# A helical minibinder on a Clp ATPase C-terminal domain

The starting design was an 89-residue helical minibinder set against a Clp ATPase C-terminal domain-containing protein from Pentapetalae.

Target sequence: MNRIDEYIVFQPLDLKAISKIVEFQMGRVKKMLEQKKMNLEYTKEALDLLAQLGFDPNNGARPVKRVIQEIVKKEISLKLLKGEFAEEDTILLDVDQTNNKLVIKKLEIDNAQVEEMVA

Starting binder sequence: SNNSSREANQIVDRLILVAIIIADILDFLKEYEESGGDSEELREYKKDLIEDLREIKVELSKIKRRYPGDPEVQAAADEALKVVDKGLQ

Structure prediction before any mutation:
């Protein structure tokens, strides 16, 4: 049995387990928005940051659901009420890599006038 | 399918969606409290949630003032306000 290898594997496995919970919870948010014809997309970096925020070393693994509700659901609700999103808009959860912060923004795509996105 | 009919439907759908999202947040808080979640983190979350709900209430009031003659917007906004007020109790 590898003492050091188990320590290293334990650390990545903890983040992987939390990441699966994040994917599941974000999938629920996505389905909720889709019922009202709004699209939600999220980058891998955003999911990874959510997983990191849901794993707070000072308090162990904070509930991932709480982090998503405070950072994602609340901000989406406010932006919806302020008119920042409309039907068939794509809401994008991304990371501002300069500040290492989650950001929620409108993906500027019009179905009738879409310029091809670079692959 | 044109701008004015689509706009009215979009506002009602936004209001319904916000009500659903806030209700889900309140259900989580209730479950966390019932499971014995009694920590400083829970207190801090409640404090932040109350501040957010007050801001949401202001935005709901603005929508009601913007569409005073639209009974579907008024009803959906009032339903969302009911959910928000439940969270502020």
């Amino acid at each position: 049995m590898n003492r050091i290898d188990e320590y290293i594997v334990f650390q990545p496995l903890d983040l992987k387990a939390i990441s699966k919970i994040v994917e599941f919870q974000m999938g629920r948010v996505k389905k909720m928005l889709e019922q009202k014809k709004m699209n939600l997309e999220y980058t891998k970096e955003a999911l990874d940051l959510l997983a990191q925020l849901g794993f707070d070393p000072n308090n162990g693994a904070r509930p991932v659901k709480r982090v998503i509700q405070e950072i994602v659901k609340k901000e989406i609700s406010l932006k919806l009420l302020k008119g920042e999103f409309a039907e068939e808009d794509t809401i994008l959860l991304d990371v501002d890599q300069t500040n290492n912060k989650l950001v929620i923004k409108k993906l500027e795509i019009d179905n009738a006038q879409v310029e091809e996105m670079v692959a | 399918s044109n701008n004015s009919s689509r706009e009215a439907n979009q506002i009602v759908d936004r209001l319904i969606l916000v009500a659903i999202i806030i209700a889900d947040i309140l259900d989580f808080l209730k479950e966390y409290e019932e499971s014995g979640g009694d920590s400083e983190e829970l207190r801090e979350y409640k404090k932040d949630l109350i501040e957010d709900l007050r801001e949401i209430k202001v935005e709901l009031s603005k929508i009601k003032r913007r569409y005073p003659g639209d009974p579907e917007v008024q009803a959906a906004a009032d339903e969302a306000l009911k959910v928000v007020d439940k969270g502020l109790q």

All structures and outcomes here came from computational prediction, and none was measured.

The binder met the target with its first and second helices. Binder L17, V18 and I21 covered a largely hydrophobic patch that included target M32, L33, L80 and L81, while binder I56, L60 and I63 lay along target L78 and L81. Further along, binder F28, E41, Y45 and D48 faced a polar stretch running from target K65 to E70. Each trial was built on the best design so far, called the baseline, and compared with it.

## Around target R62, R66 and E70

Trial 1 made the replacement D48R in the binder's second helix, where the aspartate sat close to the like charge of target E70. The change tended to improve predicted binding by a large margin, and it became part of the baseline. The arginine formed a salt bridge with E70, although it also neared target R66, and binder S35 gained a hydrogen bond to target R62. Turning a repulsion into an attraction probably outweighed the new closeness of positive charges.

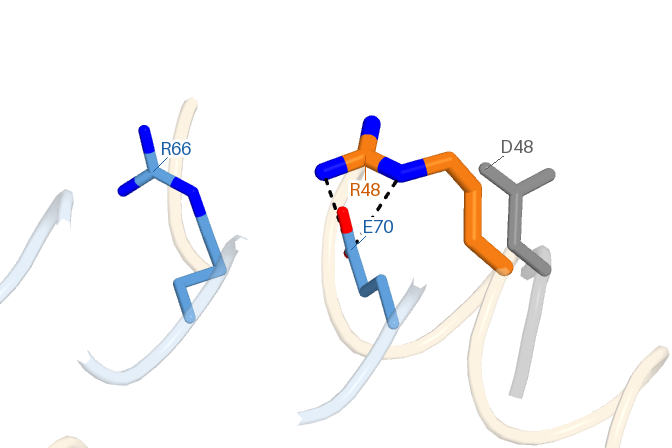
D48R beside target R66 and E70, with the old side chain in gray, the new one in orange and target residues in blue. Only one of the repeated predictions is pictured each time, with dashes for its possible hydrogen bonds; the discussion ignores those that don't recur across predictions.

Trial 2 combined R14K + F28Y. Binder R14 touched target L80 and hydrogen-bonded to the backbone of F85, while binder F28 rested against target R62, K65, R66 and Q69. The pair produced looser predicted binding than the baseline and was dropped. The lysine kept the arginine's contacts, and the tyrosine lost only R62. So small a difference did not clearly explain the result or single out either replacement.

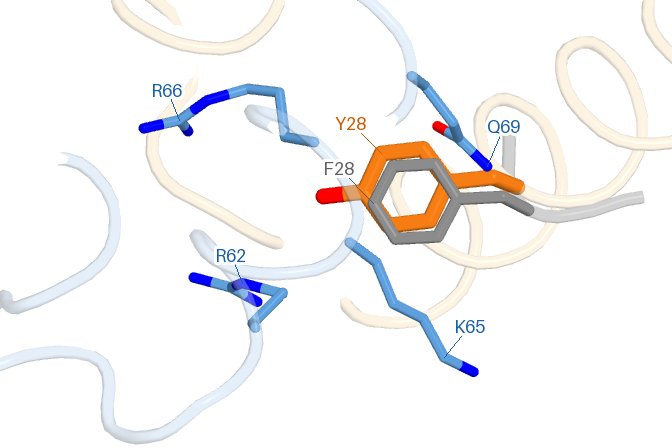
F28Y with target R62, K65, R66 and Q69.

Trial 3 introduced S35D at the binder serine that hydrogen-bonded to target R62. The modelled interface was far worse than the baseline's, and the serine stayed. The binder shifted, leaving the aspartate just grazing target F24 and taking binder D24 off target M32. An acid might have seemed a natural partner for R62, and the contacts did not reveal why the binder moved instead.

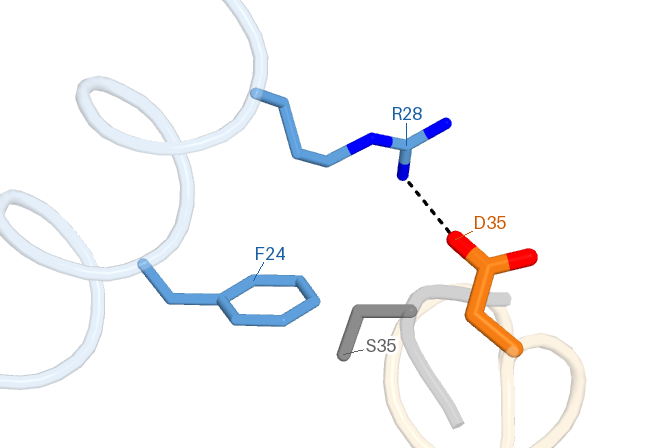
S35D near target F24 and R28, with the old binder laid onto the new pose.

Trial 4 tested R6K + R48K. Binder R6 formed a salt bridge with target E87, as binder R48 did with target E70. Against the baseline, the variant tied on predicted affinity and was not kept. Binder K6 had no lasting target contact, and K48 only brushed E70. Since both bridges seemed dispensable, the gain in trial 1 may have come mostly from removing a negative charge near E70.

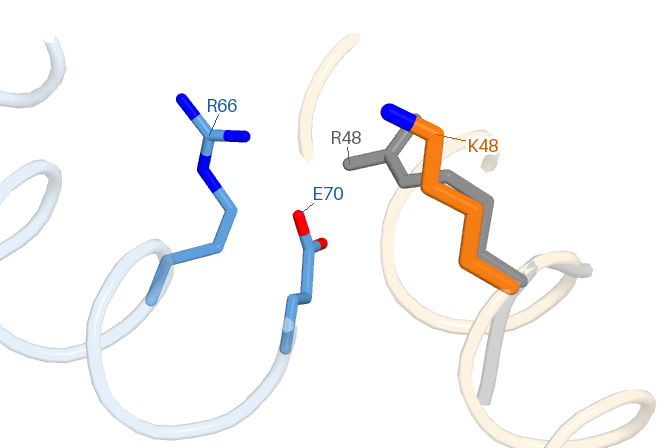
R48K with target R66 and E70.

## The hydrophobic patch and the F85 loop

Trial 5 brought together L17I + V18M + Y45Q. Binder L17 lay against target M32, L33, K36 and L80, and binder V18 against target S77, L80 and L81. Binder Y45 touched target R66 and E70 and hydrogen-bonded to Q69. The combination worsened predicted binding greatly and was discarded. The variant could not be placed reliably on the target, so its contacts were unknown. Reshaping neighboring side chains in a snug patch may have spoiled the fit, but Y45Q could also have contributed.

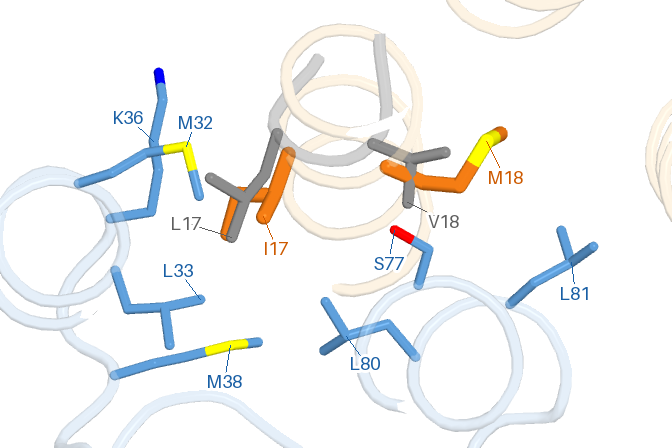
L17I and V18M with target M32, L33, K36, M38, S77, L80 and L81.

Trial 6 made R14N + I21L + I25M in the binder's first helix. Binder R14 reached target L80 and the F85 backbone, binder I21 touched target M32 and K73, and binder I25 touched target Q69 and K73. The set produced tighter predicted binding and became the new baseline. The asparagine hydrogen-bonded to the backbones of both L80 and F85. The leucine made only light contacts, and the methionine kept its predecessor's partners. Binder Q10 also gained contact with target A86 and a hydrogen bond to the E87 backbone, while binder L17 reached target M38. A shorter side chain at position 14 may have let the helix settle against the loop, though no replacement was tested alone.

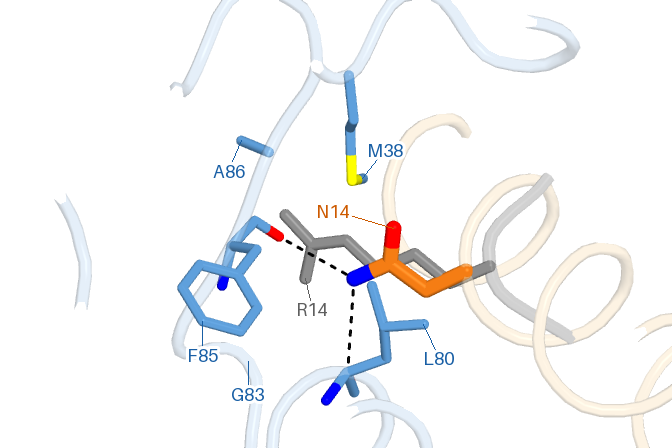
R14N with target M38, L80, G83, F85 and A86.

## The second helix, from target R66 to K82

Trial 7 tried D52F, replacing a binder aspartate that leaned on target K74 and formed a salt bridge with it. The predicted interface was about as good as the baseline's, so the baseline stood. The phenylalanine spread across target K74, S77 and L78, and binder I56 gained contact with S77. The added packing apparently just made up for the lost charge pair.

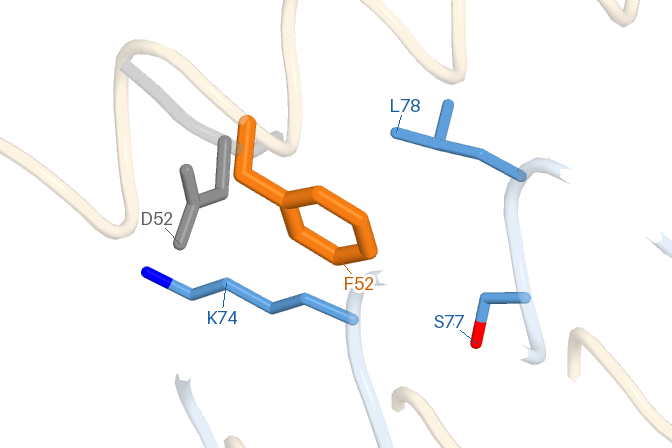
D52F with target K74, S77 and L78.

Trial 8 paired Y45D + D52F. Binder Y45 lay against target R66 and E70, and binder D52 still bridged to target K74. Against the baseline, this variant won on predicted affinity, and both replacements were carried forward. Binder D45 formed a salt bridge with R66, while F52 packed as in trial 7. Because D52F alone had been neutral, the gain pointed to Y45D, at least alongside F52. The acid probably complemented R66 better than the aromatic ring had.

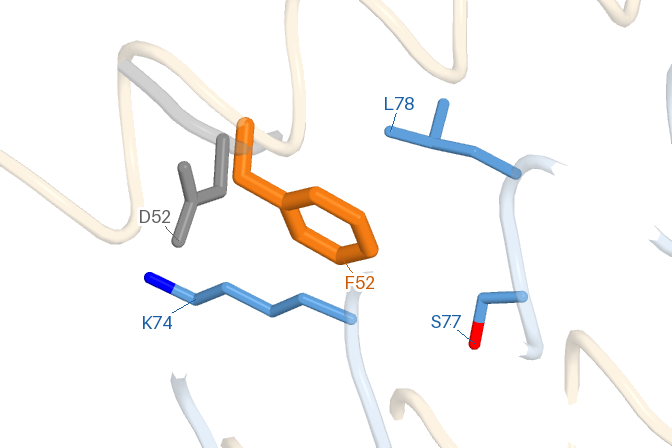
D52F, here made together with Y45D, beside target K74, S77 and L78.

Trial 9 made E59L, where the binder glutamate rested on target L81 and K82. The replacement tended to leave predicted binding alone and was not adopted. The leucine touched the same residues, suggesting that the glutamate's carbon chain already supplied the useful packing.

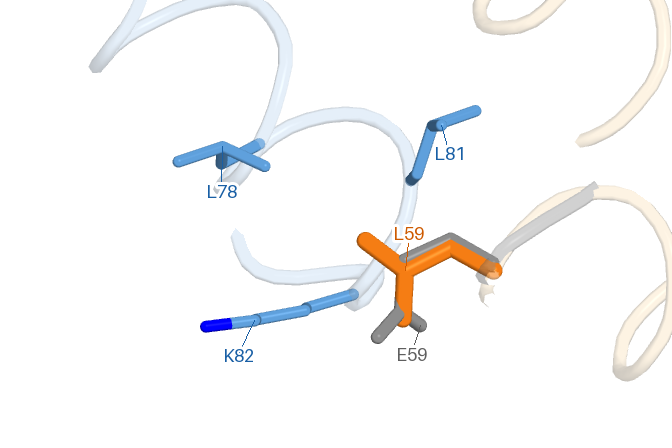
E59L with target L78, L81 and K82.

## Along target M32, K73 and L81

Trial 10 combined L17S + M25E. Binder L17 sat among target L33, K36, M38 and L80, and binder M25 stretched across target Q69, K73 and K74. The pair produced much looser predicted binding and was rejected. The serine scarcely reached K36 and L80, the glutamate lost K74, and binder F28 left target R66. New contacts from binder L21 to target M32 and binder R48 to target E70 evidently did not compensate. Lost hydrophobic packing was the likely cause, at either position or both.

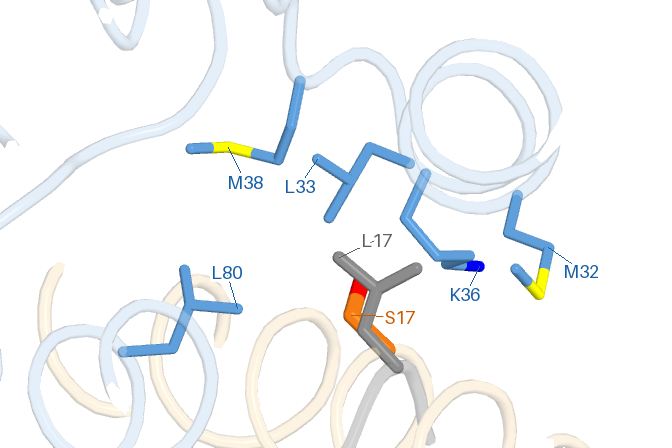
L17S with target M32, L33, K36, M38 and L80.

Trial 11 placed E59F at the binder glutamate lying on target L81 and K82. The modelled interface was roughly equal to the baseline's, and the glutamate remained. The ring added contact with target L78, while binder I56 lost target S77. Together with trial 9, this suggested a tolerant position where extra hydrophobic surface earned little.

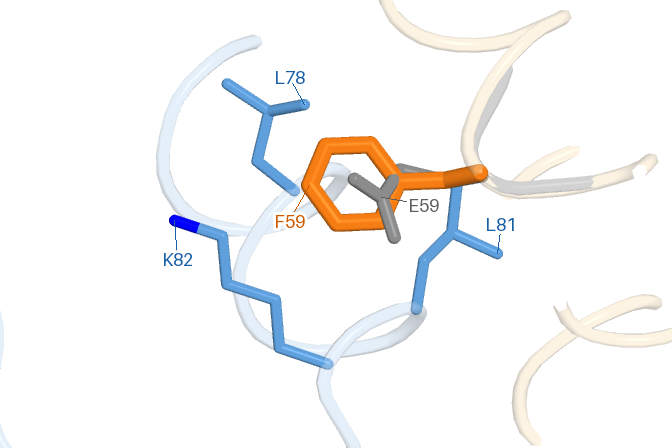
E59F with target L78, L81 and K82.

Trial 12 tested L15Q + L21G. Binder L15 only skimmed target L81, whereas binder L21 rested on target K73 and S77. Against the baseline, the variant lost heavily on predicted affinity and was set aside. No dependable binding arrangement emerged. Glycine removes side-chain packing and tends to destabilize helices, making L21G the likelier cause, although L15Q might have disturbed the binder's own fold.

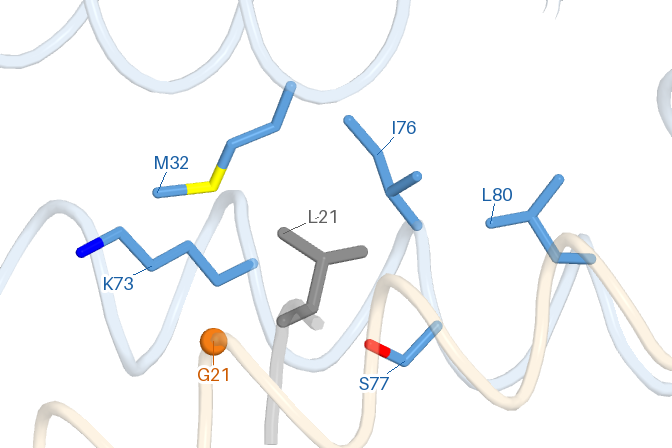
L21G near target M32, K73, I76, S77 and L80, with the variant laid onto the earlier design's pose.

## The first helix against target K36, K73 and E87

Trial 13 introduced Q10L + M25N. Binder Q10 touched target A86 and E87 and hydrogen-bonded to the E87 backbone, while binder M25 spanned target Q69, K73 and K74. The pair worsened predicted binding sharply and was not retained. The leucine kept the loop contacts without the hydrogen bond, and the asparagine touched only Q69. Binder N14 lost its bond to target F85, and binder L17 lost target M38. Binder D24 gained a hydrogen bond to Q69, but binder D45 neared the like charge of target E70. The first helix seemed to have loosened in several places, and either replacement could have been responsible.

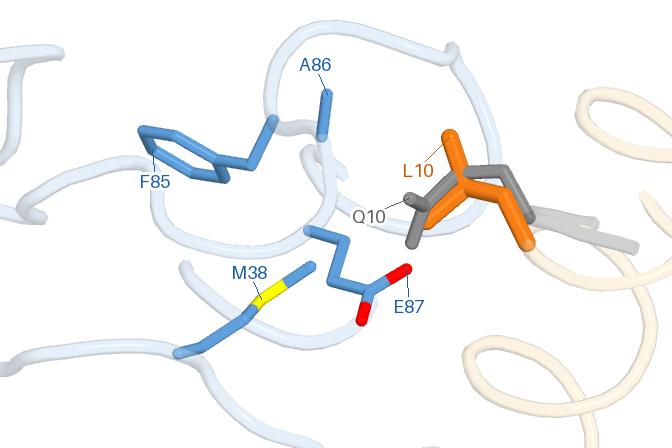
Q10L with target M38, F85, A86 and E87.

Trial 14 made D13W + M25Q. Binder D13 formed a salt bridge with target K36 and sat near the like charge of E87, while binder M25 again covered target Q69, K73 and K74. Together they produced far looser predicted binding, and the baseline held. The tryptophan touched target K36, K37 and E87 and hydrogen-bonded to the K36 backbone, and the glutamine lost K74. Binder Q10 lost its hydrogen bond, binder L21 left K73, and binder D24 lost a salt bridge to target R28. As in trials 10 and 13, a polar residue at position 25 accompanied a large loss, which implicated that position without isolating it.

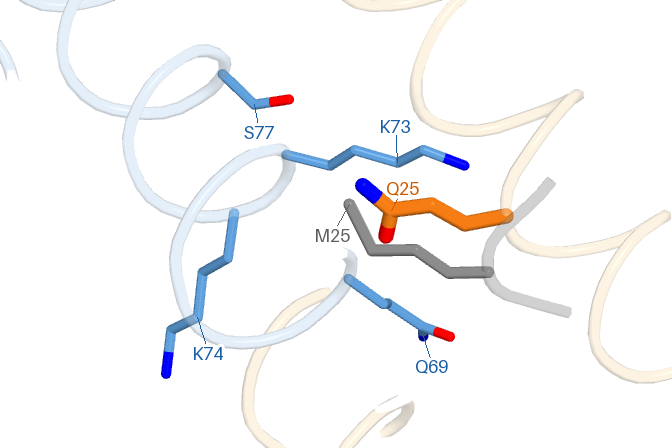
M25Q with target Q69, K73, K74 and S77.

## The edges near target E87, K36 and R62

Trial 15 paired Q10E + I16E. Binder Q10 held the target's A86 and E87 loop, and binder I16 leaned on target K36. The predicted interface was about level with the baseline's, and neither replacement was kept. Binder E10 retained only A86, and binder L21 lost target K73. Binder E16 formed a salt bridge with K36 while binder D13 gave up its own, so the lysine seemed merely to change partners. The tie also suggested that the hydrogen bond from Q10 was not essential.

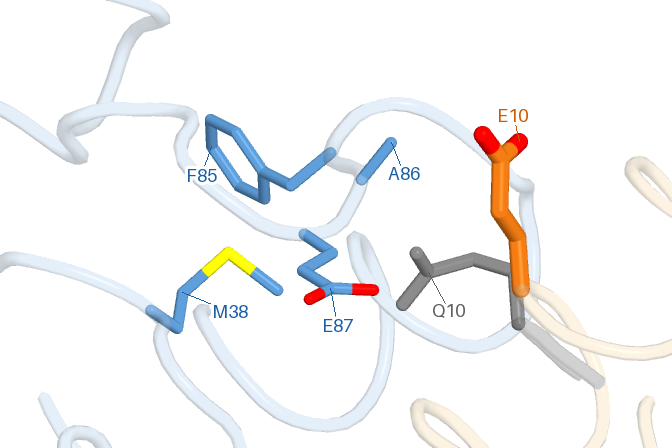
Q10E with target M38, F85, A86 and E87.

Trial 16 combined I16F + Y32F + E41D. Binder I16 touched target K36, binder Y32 lay against target R62 and hydrogen-bonded to it, and binder E41 formed salt bridges with target R62 and R66. Against the baseline, the variant tied on predicted affinity and was not taken up. Binder F16 added contact with target Q35, binder F32 stayed on R62 without the hydrogen bond, and the shorter D41 only brushed target N59, R62 and R66. These polar links may have been worth little, or the added packing may have offset their loss.

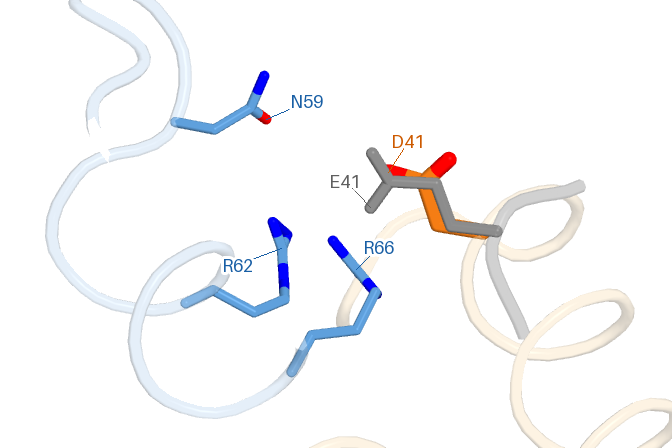
E41D with target N59, R62 and R66.

## The complex as a whole

The best design was that of trial 8, carrying R14N + I21L + I25M + Y45D + D48R + D52F. Its interface was modelled with confidence, and its predicted binding was far better than that of the starting design.

Final binder sequence: SNNSSREANQIVDNLILVAILIADMLDFLKEYEESGGDSEELREDKKRLIEFLREIKVELSKIKRRYPGDPEVQAAADEALKVVDKGLQ

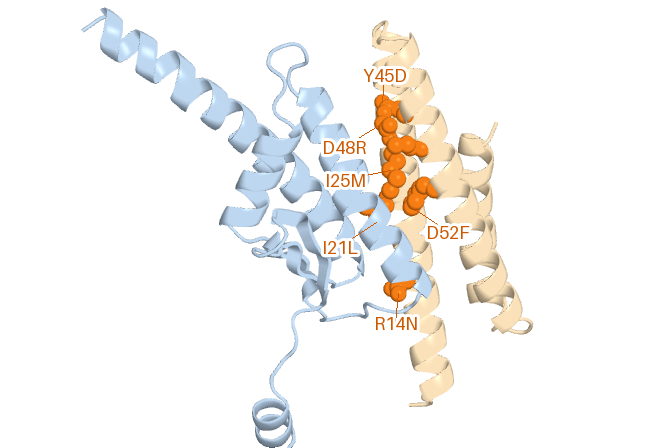
The whole final complex, with the target in pale blue, the binder in pale orange and the side chains that differ from the start as orange spheres.

The predictions favored a hydrophobic face on the binder's first helix: L17 and V18 over the patch around target L80, and L21 and M25 beside target K73. Variants that reshaped positions 17 and 18, put serine at 17 or glycine at 21, or made 25 polar all fared much worse, though always with other replacements present. Next to this face, the favored design used asparagine at binder position 14 to bond with the target's backbone at L80 and F85.

On the second helix, the predictions favored matching local charge, with an acid at binder position 45 facing target R66 and a basic residue at 48 facing target E70. Aspartate was the residue to avoid at binder positions 48 and 35. Binder positions 16, 52 and 59 accepted either acidic or hydrophobic side chains, and added contacts there brought no clear predicted gain on their own.